# A nanobody interface on an archaeal cyclophilin TM1367-like protein

A tryptophan, set in a strand just after a histidine and an arginine, was the landmark of the site studied here. The target was an archaeal cyclophilin TM1367-like domain-containing protein, possibly represented by only one domain, and the binder was a 122-residue nanobody. All structures were computer models, and every effect on binding was predicted from them rather than measured.

Target sequence: MTGLRVHVGDEALTAAWVEGAPETRAALDAALPLSGDAHRWGDELYVDVPVAVGPEDASASVPVGAVAYWPAGPALCLFWGPTPASSGQEPRAASPVTLVGRLDDPDALAALDPPGGVSVRVERRD

Starting nanobody: DVQLVESGGGSVQAGGSLRLSCAASGRTSGIFFMAWFRQAPGKEREFVVAINLRGGITSYADSVKGRFTISVDNAKDTVYLQMNSLKPEDTAVYYCAALWLDAETHNITEYWGLGTQVTVSS

Co-folded model of the target and the binder:
Amino acid sequence: MTGLRVHVGDEALTAAWVEGAPETRAALDAALPLSGDAHRWGDELYVDVPVAVGPEDASASVPVGAVAYWPAGPALCLFWGPTPASSGQEPRAASPVTLVGRLDDPDALAALDPPGGVSVRVERRD
Amino acid sequence: DVQLVESGGGSVQAGGSLRLSCAASGRTSGIFFMAWFRQAPGKEREFVVAINLRGGITSYADSVKGRFTISVDNAKDTVYLQMNSLKPEDTAVYYCAALWLDAETHNITEYWGLGTQVTVSS
């Protein structure tokens, strides 16, 4: 079972791939490592990615700790709490996203409270 | 310091068409994403369609695919929603939303219009 290492600034986090969305996961995996300066929107960060695939069982509502692909970006998103699109505590994207992973410890990302512009790098976890 | 104004709502019979507009004004050069949402009485606001202005990528809710089309003017500050083959289930207040990126801070701000009513009679 392979996973992801997610660097947010100086912090290293881990995530696991979900079982669903096989085409999106394969396209993202083939593009690793990914990096960029992230944009912040509520309790979400996203980085642009050079991956162009359609939605795959996409939803605007995602669980806390979601790692999701945003076809409209295109971008890879990290969610750790509500966004301005949320009506409660549940994270919501601006338009449907494909869930591809889950952070092992989303509370670590919440505690970091990373600013917009933070460097994000995503790589395979050995 | 961005304002969004929707227009083009009204009443039509089932099977008819309407074209909604959303005009953005103010500091519009930071807008990179525009979307339509709708809210029927007693229901939660739901996603209808969006366009990323930087590449033209569009996203449609399954319930409107093939019937609704989003487009944008050349200046990229007015977005249109062409609604064809309307059904009574499409009756709702339609809201325009925009995401604005601050290039210096990488923070995103959302803006919403006040909405325009669409009523589809059977």

Residues were numbered sequentially along each chain, without an antibody scheme. In the starting model, the binder's third hypervariable loop, CDR3, lay along the target's His39, Arg40 and Trp41. Phe33 of CDR1 met the target's Trp70 and Ala94, while CDR2 faced the target loop from Pro71 to Pro74. Each variant was made by one or more swaps in the best design so far, called the reference, and was compared with it.

## CDR2 and the neighboring contacts

With valine in place of Ile57, predicted binding was weaker than for the starting design. The isoleucine had grazed the target loop from Pro71 to Pro74, whereas the shorter valine reached only Pro71 and Ala72. This reduced coverage may have outweighed a new salt bridge between binder Arg54 and target Asp48.

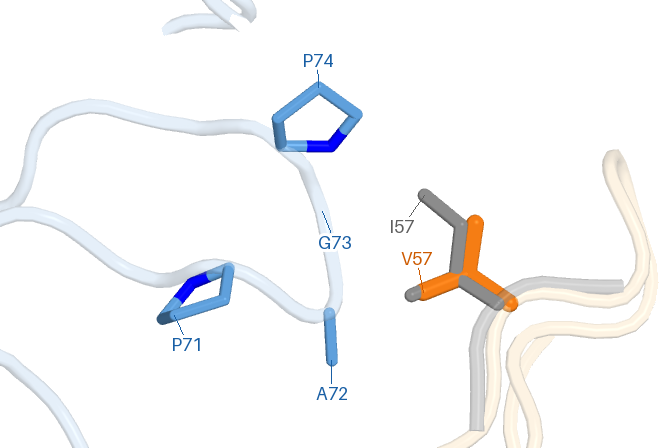
Valine (orange) in place of Ile57 (gray), with the target's Pro71, Ala72, Gly73 and Pro74 in blue. Throughout, dashed lines are the polar contacts of just the one model drawn; a bond that most other predictions lack is treated as absent in the text.

A variant with leucine in place of Phe33, valine in place of Ile57 and alanine in place of Asn107 was strongly disfavored by the calculation. Phe33 had rested against target Trp70 and Ala94, and Asn107 had brushed target Arg40 and Gly116. The variant could not be placed reliably on the target. Loss of the aromatic ring was a plausible cause, but was not isolated.

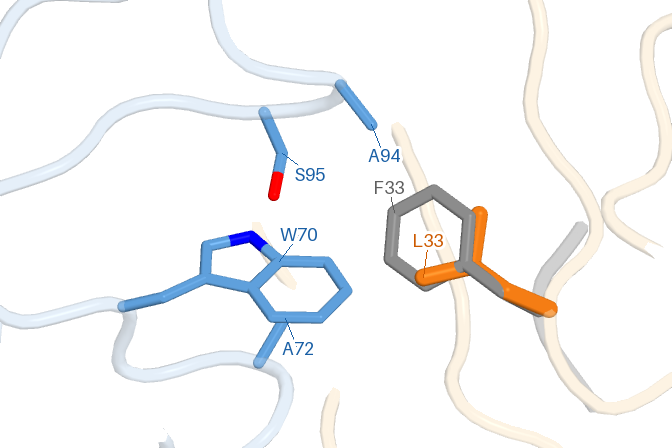
Leucine in place of Phe33, with target Trp70, Ala72, Ala94 and Ser95.

Tyrosine in place of Ser59 was predicted to be harmful. The serine had made only glancing contact with target Pro96, and the variant gave no trustworthy arrangement. There may have been too little room for a large ring.

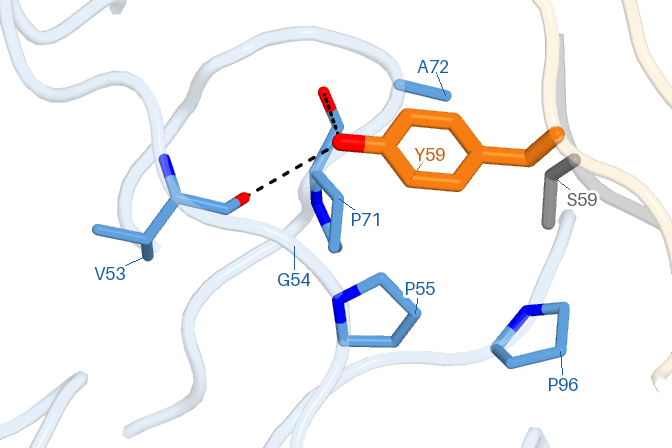
Tyrosine in place of Ser59, with target residues including Pro71, Ala72 and Pro96.

## CDR3 around the target's His39

The modelled interaction got much weaker with leucine in place of Ile57, phenylalanine in place of Leu101 and tyrosine in place of His106. Leu101 and His106 had both pressed against target His39. His106 had also hydrogen-bonded to that histidine, covered target Gly116 and Gly117, and paired its backbone with that of target Arg40. Enlarging both side chains may have crowded this corner, although the variant's position was too uncertain to show it.

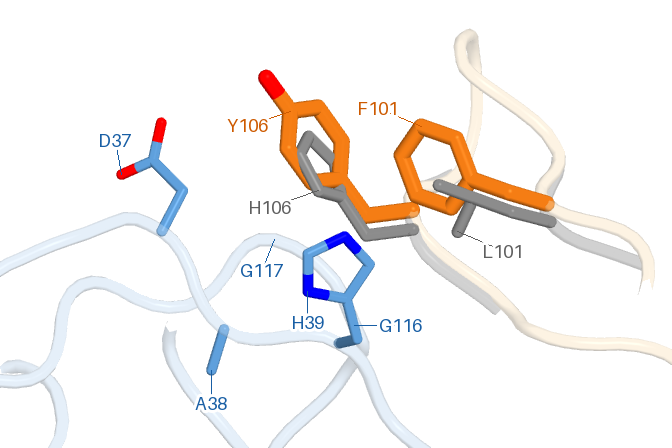
Tyrosine in place of His106 and phenylalanine in place of Leu101, with target Asp37 to His39, Gly116 and Gly117.

Glutamate in place of Ala103 was expected to enhance affinity greatly, and this variant became the reference. Neither side chain held a steady contact with the target, so local contacts did not explain the gain. A salt bridge appeared elsewhere, between the binder's framework Glu44 and target Arg92, which suggested an indirect effect on how the nanobody sat.

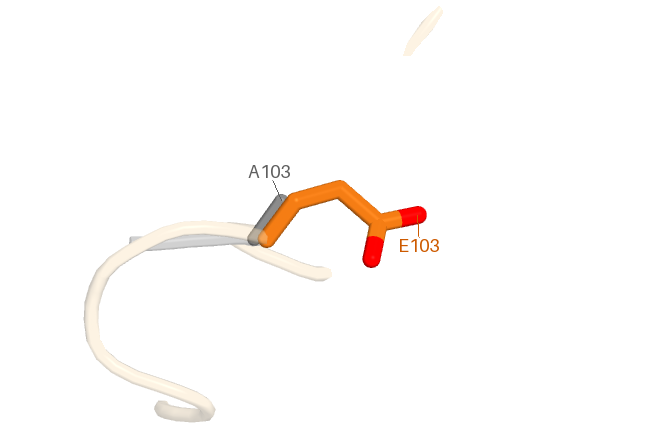
Glutamate in place of Ala103, with no target residue near enough to be drawn.

Combining leucine in place of Thr105, arginine in place of His106 and aspartate in place of Ile108 made predicted binding far weaker. Thr105 had only skimmed target Gly116 and Gly117, but Ile108 had lain against target His39, Arg40 and Trp41 and, like His106, had bonded to the Arg40 backbone. No dependable model emerged. Charged groups are costly to remove from water, and probably suited these closely fitted positions poorly.

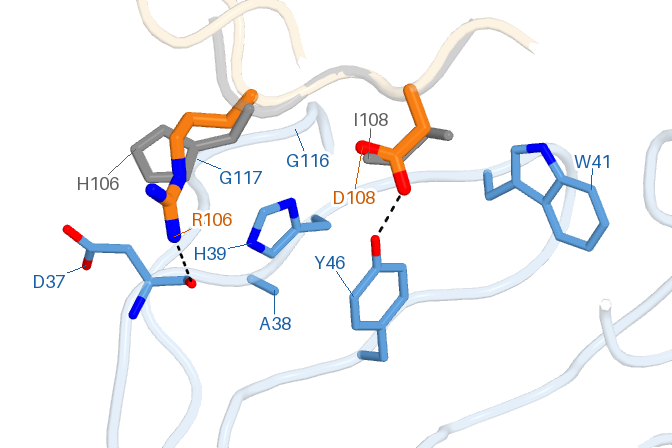
Arginine in place of His106 and aspartate in place of Ile108, with target residues including His39, Trp41 and Tyr46.

## The target's Trp70 and the adjoining loop

Methionine in place of Asn52 was disfavored by the calculation. The asparagine had hydrogen-bonded to the backbone of target Ala72 and Gly73, whereas methionine merely leaned on Ala72, and binder Ile57 lost its hold on that residue. New contacts from binder Phe33 to target Ser95 and from binder Asn107 to target Gly116 did not compensate. The loop's backbone seemed to need a polar partner.

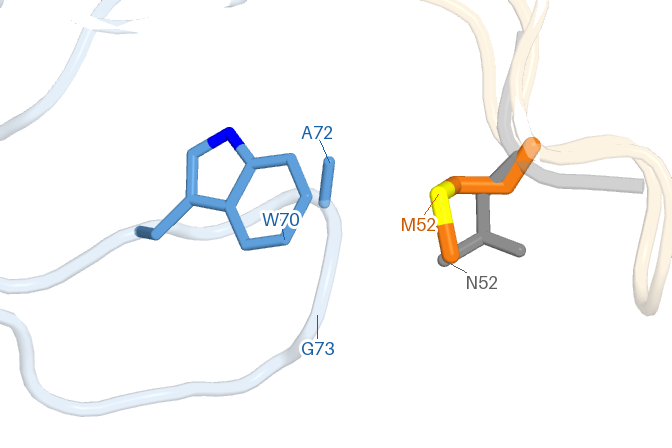
Methionine in place of Asn52, with target Trp70, Ala72 and Gly73.

Methionine in place of Phe33, tryptophan in place of Ile57 and methionine in place of Glu110 together left predicted binding about the same, and were not kept. Met33 retained target Trp70 but not Ala94, and Trp57 found no steady partner. Met110 gave up a hydrogen bond to target Trp41 but nestled against Trp41, Pro84 and Ala85. Elsewhere, binder Arg45 gained hydrogen bonds to the backbone of target Ala85 and Ser86, while those from binder Asn52 to target Gly73 and from binder His106 to target His39 disappeared. Gains and losses may have cancelled.

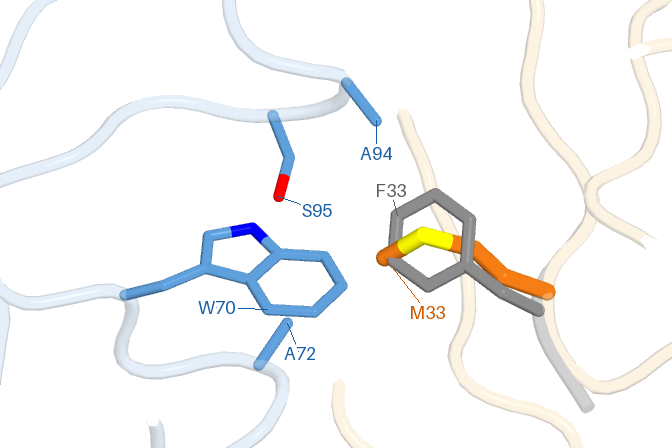
Methionine in place of Phe33, with target Trp70, Ala72, Ala94 and Ser95.

## The strand bearing the target's Trp41

Valine in place of Ile108 was predicted to be harmless but brought no advantage, so the reference stood. Valine kept the backbone hydrogen bond with target Arg40 and the contact with Trp41, and touched target Tyr46 instead of His39. Binder Glu110 lost its hydrogen bond to target Trp41. Both isoleucine and valine are branched, nonpolar and suited to an extended backbone, which probably made them interchangeable.

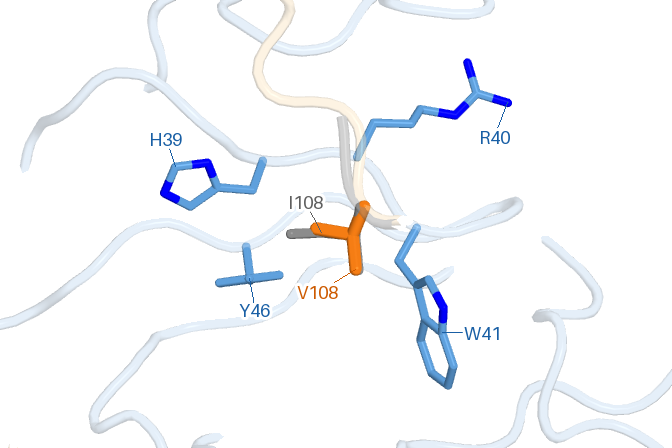
Valine in place of Ile108, with target His39, Arg40, Trp41 and Tyr46.

Glutamate in place of Phe33, threonine in place of Ser59 and histidine in place of Ile108 were together expected to reduce affinity sharply. The new contacts could not be established. Phe33 and Ile108 had covered target Trp70 and Trp41 respectively, so charged or polar replacements were likely mismatches, though no single swap could be blamed.

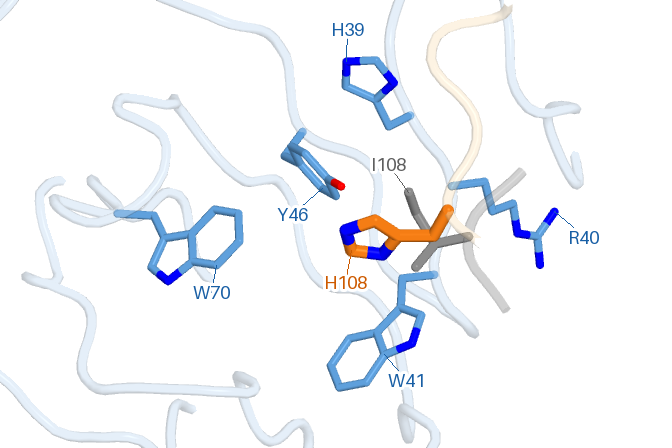
Histidine in place of Ile108, with target His39, Arg40, Trp41, Tyr46 and Trp70.

Valine in place of Ile31, lysine in place of Gly55 and valine in place of Ile108 made the modelled interaction stronger, and all three passed into the reference. Position 31 had no steady target contact before or after, Lys55 came lightly against target Gly73 and Pro74, and Val108 behaved as it had alone. Since that swap had been neutral by itself, the benefit presumably came from one or both of the others, or from the combination.

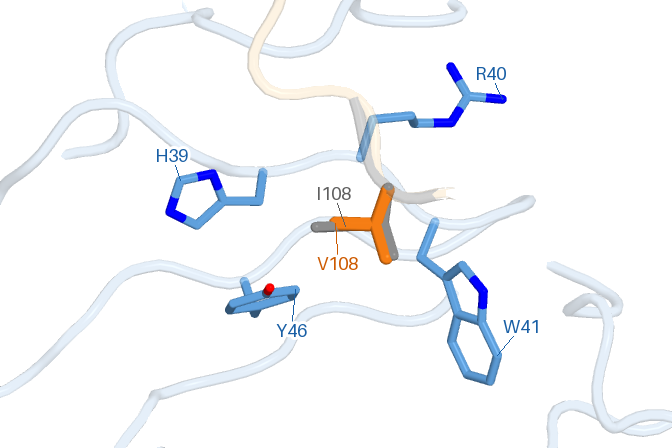
Valine in place of Ile108, shown beside target His39, Arg40, Trp41 and Tyr46.

## The CDR2 rim and the body of CDR3

A variant carrying leucine in place of Phe32, arginine in place of Ile57 and isoleucine in place of Leu99 was predicted to be very harmful. Position 32 remained peripheral, while Arg57 reached target Ala52 and Pro74 and hydrogen-bonded to the backbone of target Val53 and Pro71. Binder Lys55 also gained a salt bridge with target Asp48. However, position 99 moved from target Trp41 to Trp70, binder Phe33 left target Ala94, and binder Asn52 and His106 lost their hydrogen bonds to target Ala72 and His39 respectively. New contacts at the rim apparently could not repay disruption at the center.

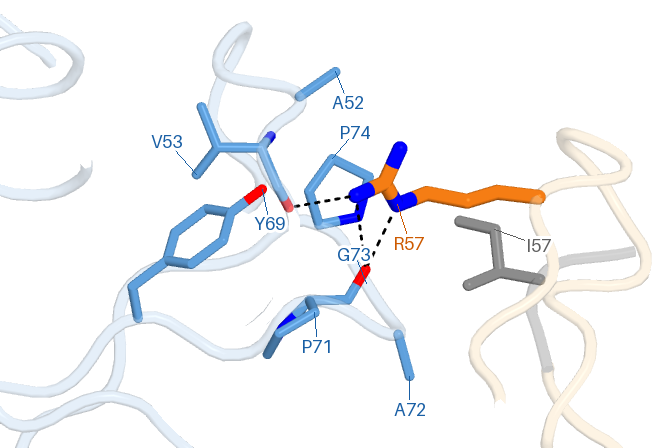
Arginine in place of Ile57, with target residues including Ala52, Val53, Pro71 and Pro74.

With serine in place of Trp100, predicted binding was weaker. Neither residue engaged the target steadily, yet the salt bridge between binder Glu44 and target Arg92 was lost, while binder Lys55 gained a hydrogen bond to the backbone of target Gly73. The tryptophan may have supported the shape of CDR3, although the contacts did not establish this.

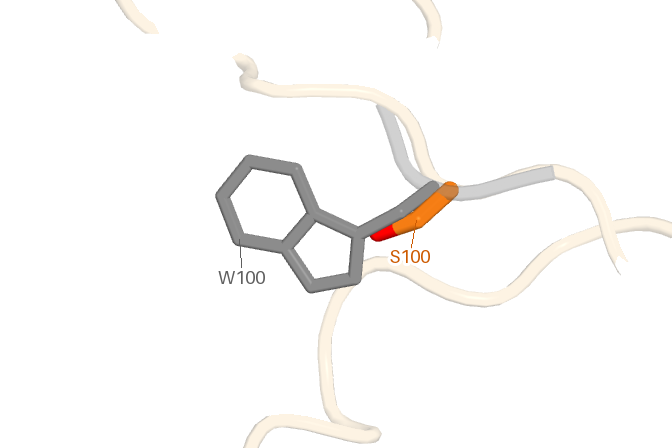
Serine in place of Trp100, with no target residue close enough to appear.

The calculation heavily disfavored the combination of threonine in place of Ile57, isoleucine in place of His106 and aspartate in place of Glu110. Thr57 lost touch with target Ala72. Ile106 still met target His39 and Gly117, but lacked the hydrogen bonds to His39 and to the Arg40 backbone. Their loss may have mattered more than the new hydrogen bonds from binder Asp110, Arg45 and Asn107 to target Trp41, Pro84 and Gly116 respectively.

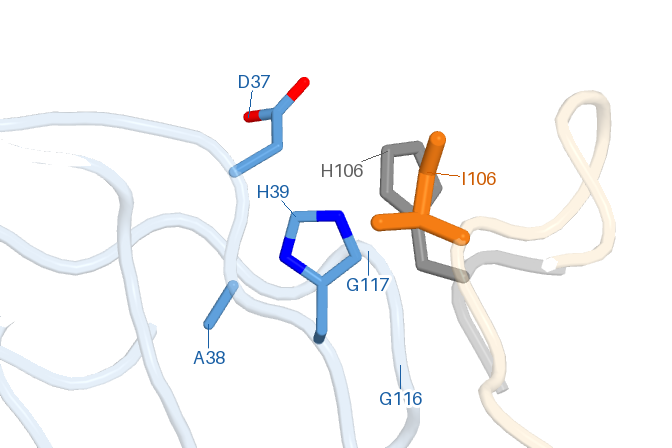
Isoleucine in place of His106, with target Asp37, Ala38, His39, Gly116 and Gly117.

## The surface around the target's Trp41 and Pro84

On its own, methionine in place of Glu110 was predicted to be helpful, and it was carried forward. In the reference, the glutamate had rested only on target Pro84. Methionine spread across target Trp41, Pro84 and Ala85, and binder Arg45 gained a hydrogen bond to the Ala85 backbone. A flexible, uncharged chain appeared to suit this largely nonpolar patch, a benefit that the accompanying swaps may have masked earlier.

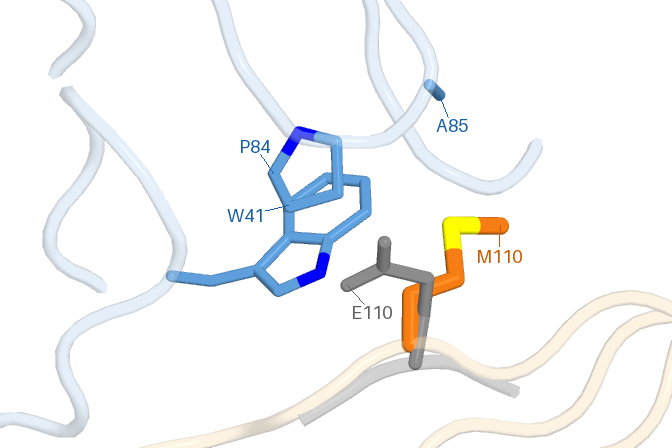
Methionine in place of Glu110, with target Trp41, Pro84 and Ala85.

Tryptophan in place of Val108 made the modelled interaction far weaker. Valine had fitted against target Trp41 and Tyr46 while bonding to the Arg40 backbone, and the variant had no well-defined binding position. The indole was probably too bulky to let the two backbones stay together.

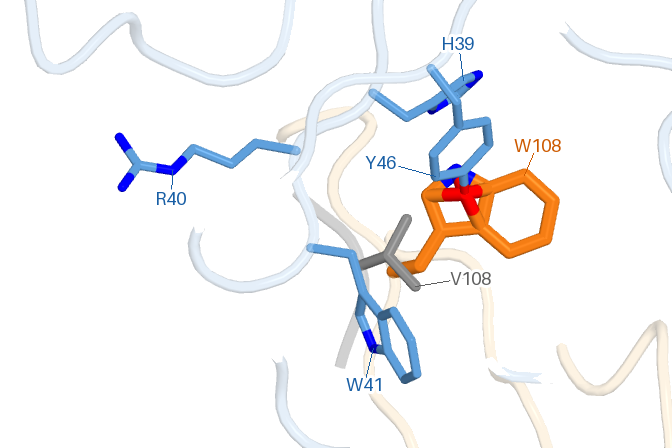
Tryptophan in place of Val108, with target His39, Arg40, Trp41 and Tyr46.

## CDR1 against the target's aromatic residues

Isoleucine in place of Phe32 was expected to leave affinity essentially unchanged, and was not adopted. The phenylalanine had brushed target Tyr46 and Trp70, and isoleucine brushed Tyr46 alone. Such marginal contact seemed to make little use of the ring.

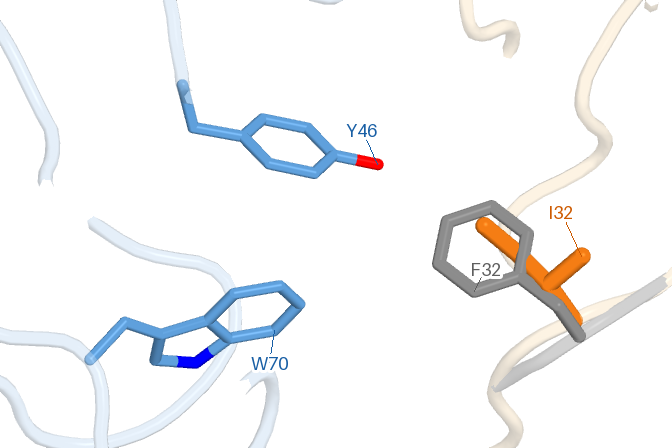
Isoleucine in place of Phe32, with target Tyr46 and Trp70.

Isoleucine in place of Phe33 weakened predicted binding, and the reference was retained. Isoleucine kept contact with target Trp70 but not Ala94, which binder Leu99 took up, and binder Arg45 lost its hydrogen bond to target Ala85. The broad phenyl ring appeared better able to span Trp70 and Ala94, as the earlier methionine had also suggested.

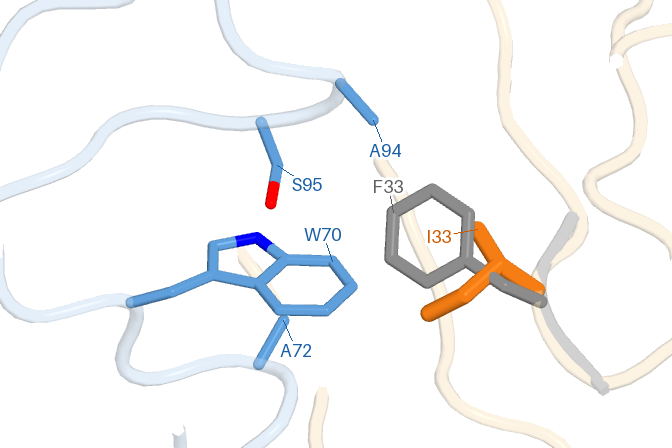
Isoleucine in place of Phe33, with target Trp70, Ala72, Ala94 and Ser95.

## The interface as a whole

The best design was the variant that added Met110 as a single swap. It carried valine in place of Ile31, lysine in place of Gly55, glutamate in place of Ala103, valine in place of Ile108 and methionine in place of Glu110. Its interface was modelled with confidence, and its predicted binding was far stronger than that of the starting nanobody.

Final sequence: DVQLVESGGGSVQAGGSLRLSCAASGRTSGVFFMAWFRQAPGKEREFVVAINLRKGITSYADSVKGRFTISVDNAKDTVYLQMNSLKPEDTAVYYCAALWLDEETHNVTMYWGLGTQVTVSS

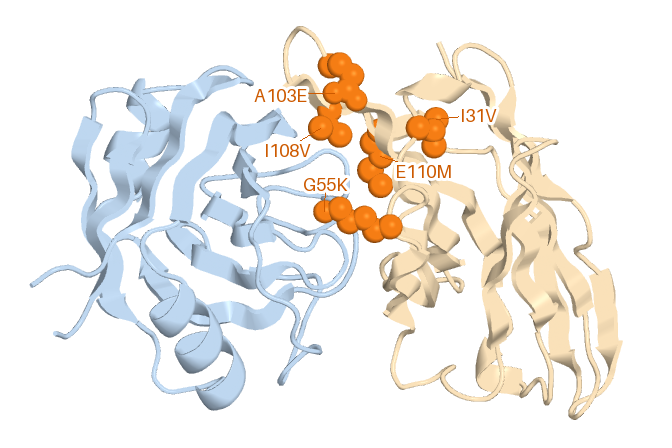
The final complex, with the target in pale blue, the binder in pale orange and the side chains that differ from the start as orange spheres.

The predictions favored a binder whose CDR3 paired its backbone with target Arg40 through positions 106 and 108. The preferred side chains were histidine at 106, hydrogen-bonded to target His39, a compact branched residue such as valine or isoleucine at 108, and methionine at 110 over target Trp41, Pro84 and Ala85. Binder Leu99 and Leu101 completed the cover of the target strand. Beyond CDR3, the calculation preferred an aromatic ring at 33 across target Trp70 and Ala94, asparagine at 52 for the backbone of target Ala72 and Gly73, and isoleucine at 57. The framework also took part, with Glu44, Arg45 and Phe47 meeting the target loops around Arg92, Ala85 and Pro96.

The predictions argued against bulky rings at binder positions 59 and 108, a nonpolar chain at 52 and an aliphatic substitute for Phe33. Replacing His106 or putting a charge at 33 or 108 was also disfavored, though only ever in combined swaps. Binder Trp100 and Glu103 were favored despite having no steady target contact, so lying outside the interface did not make a position free to change.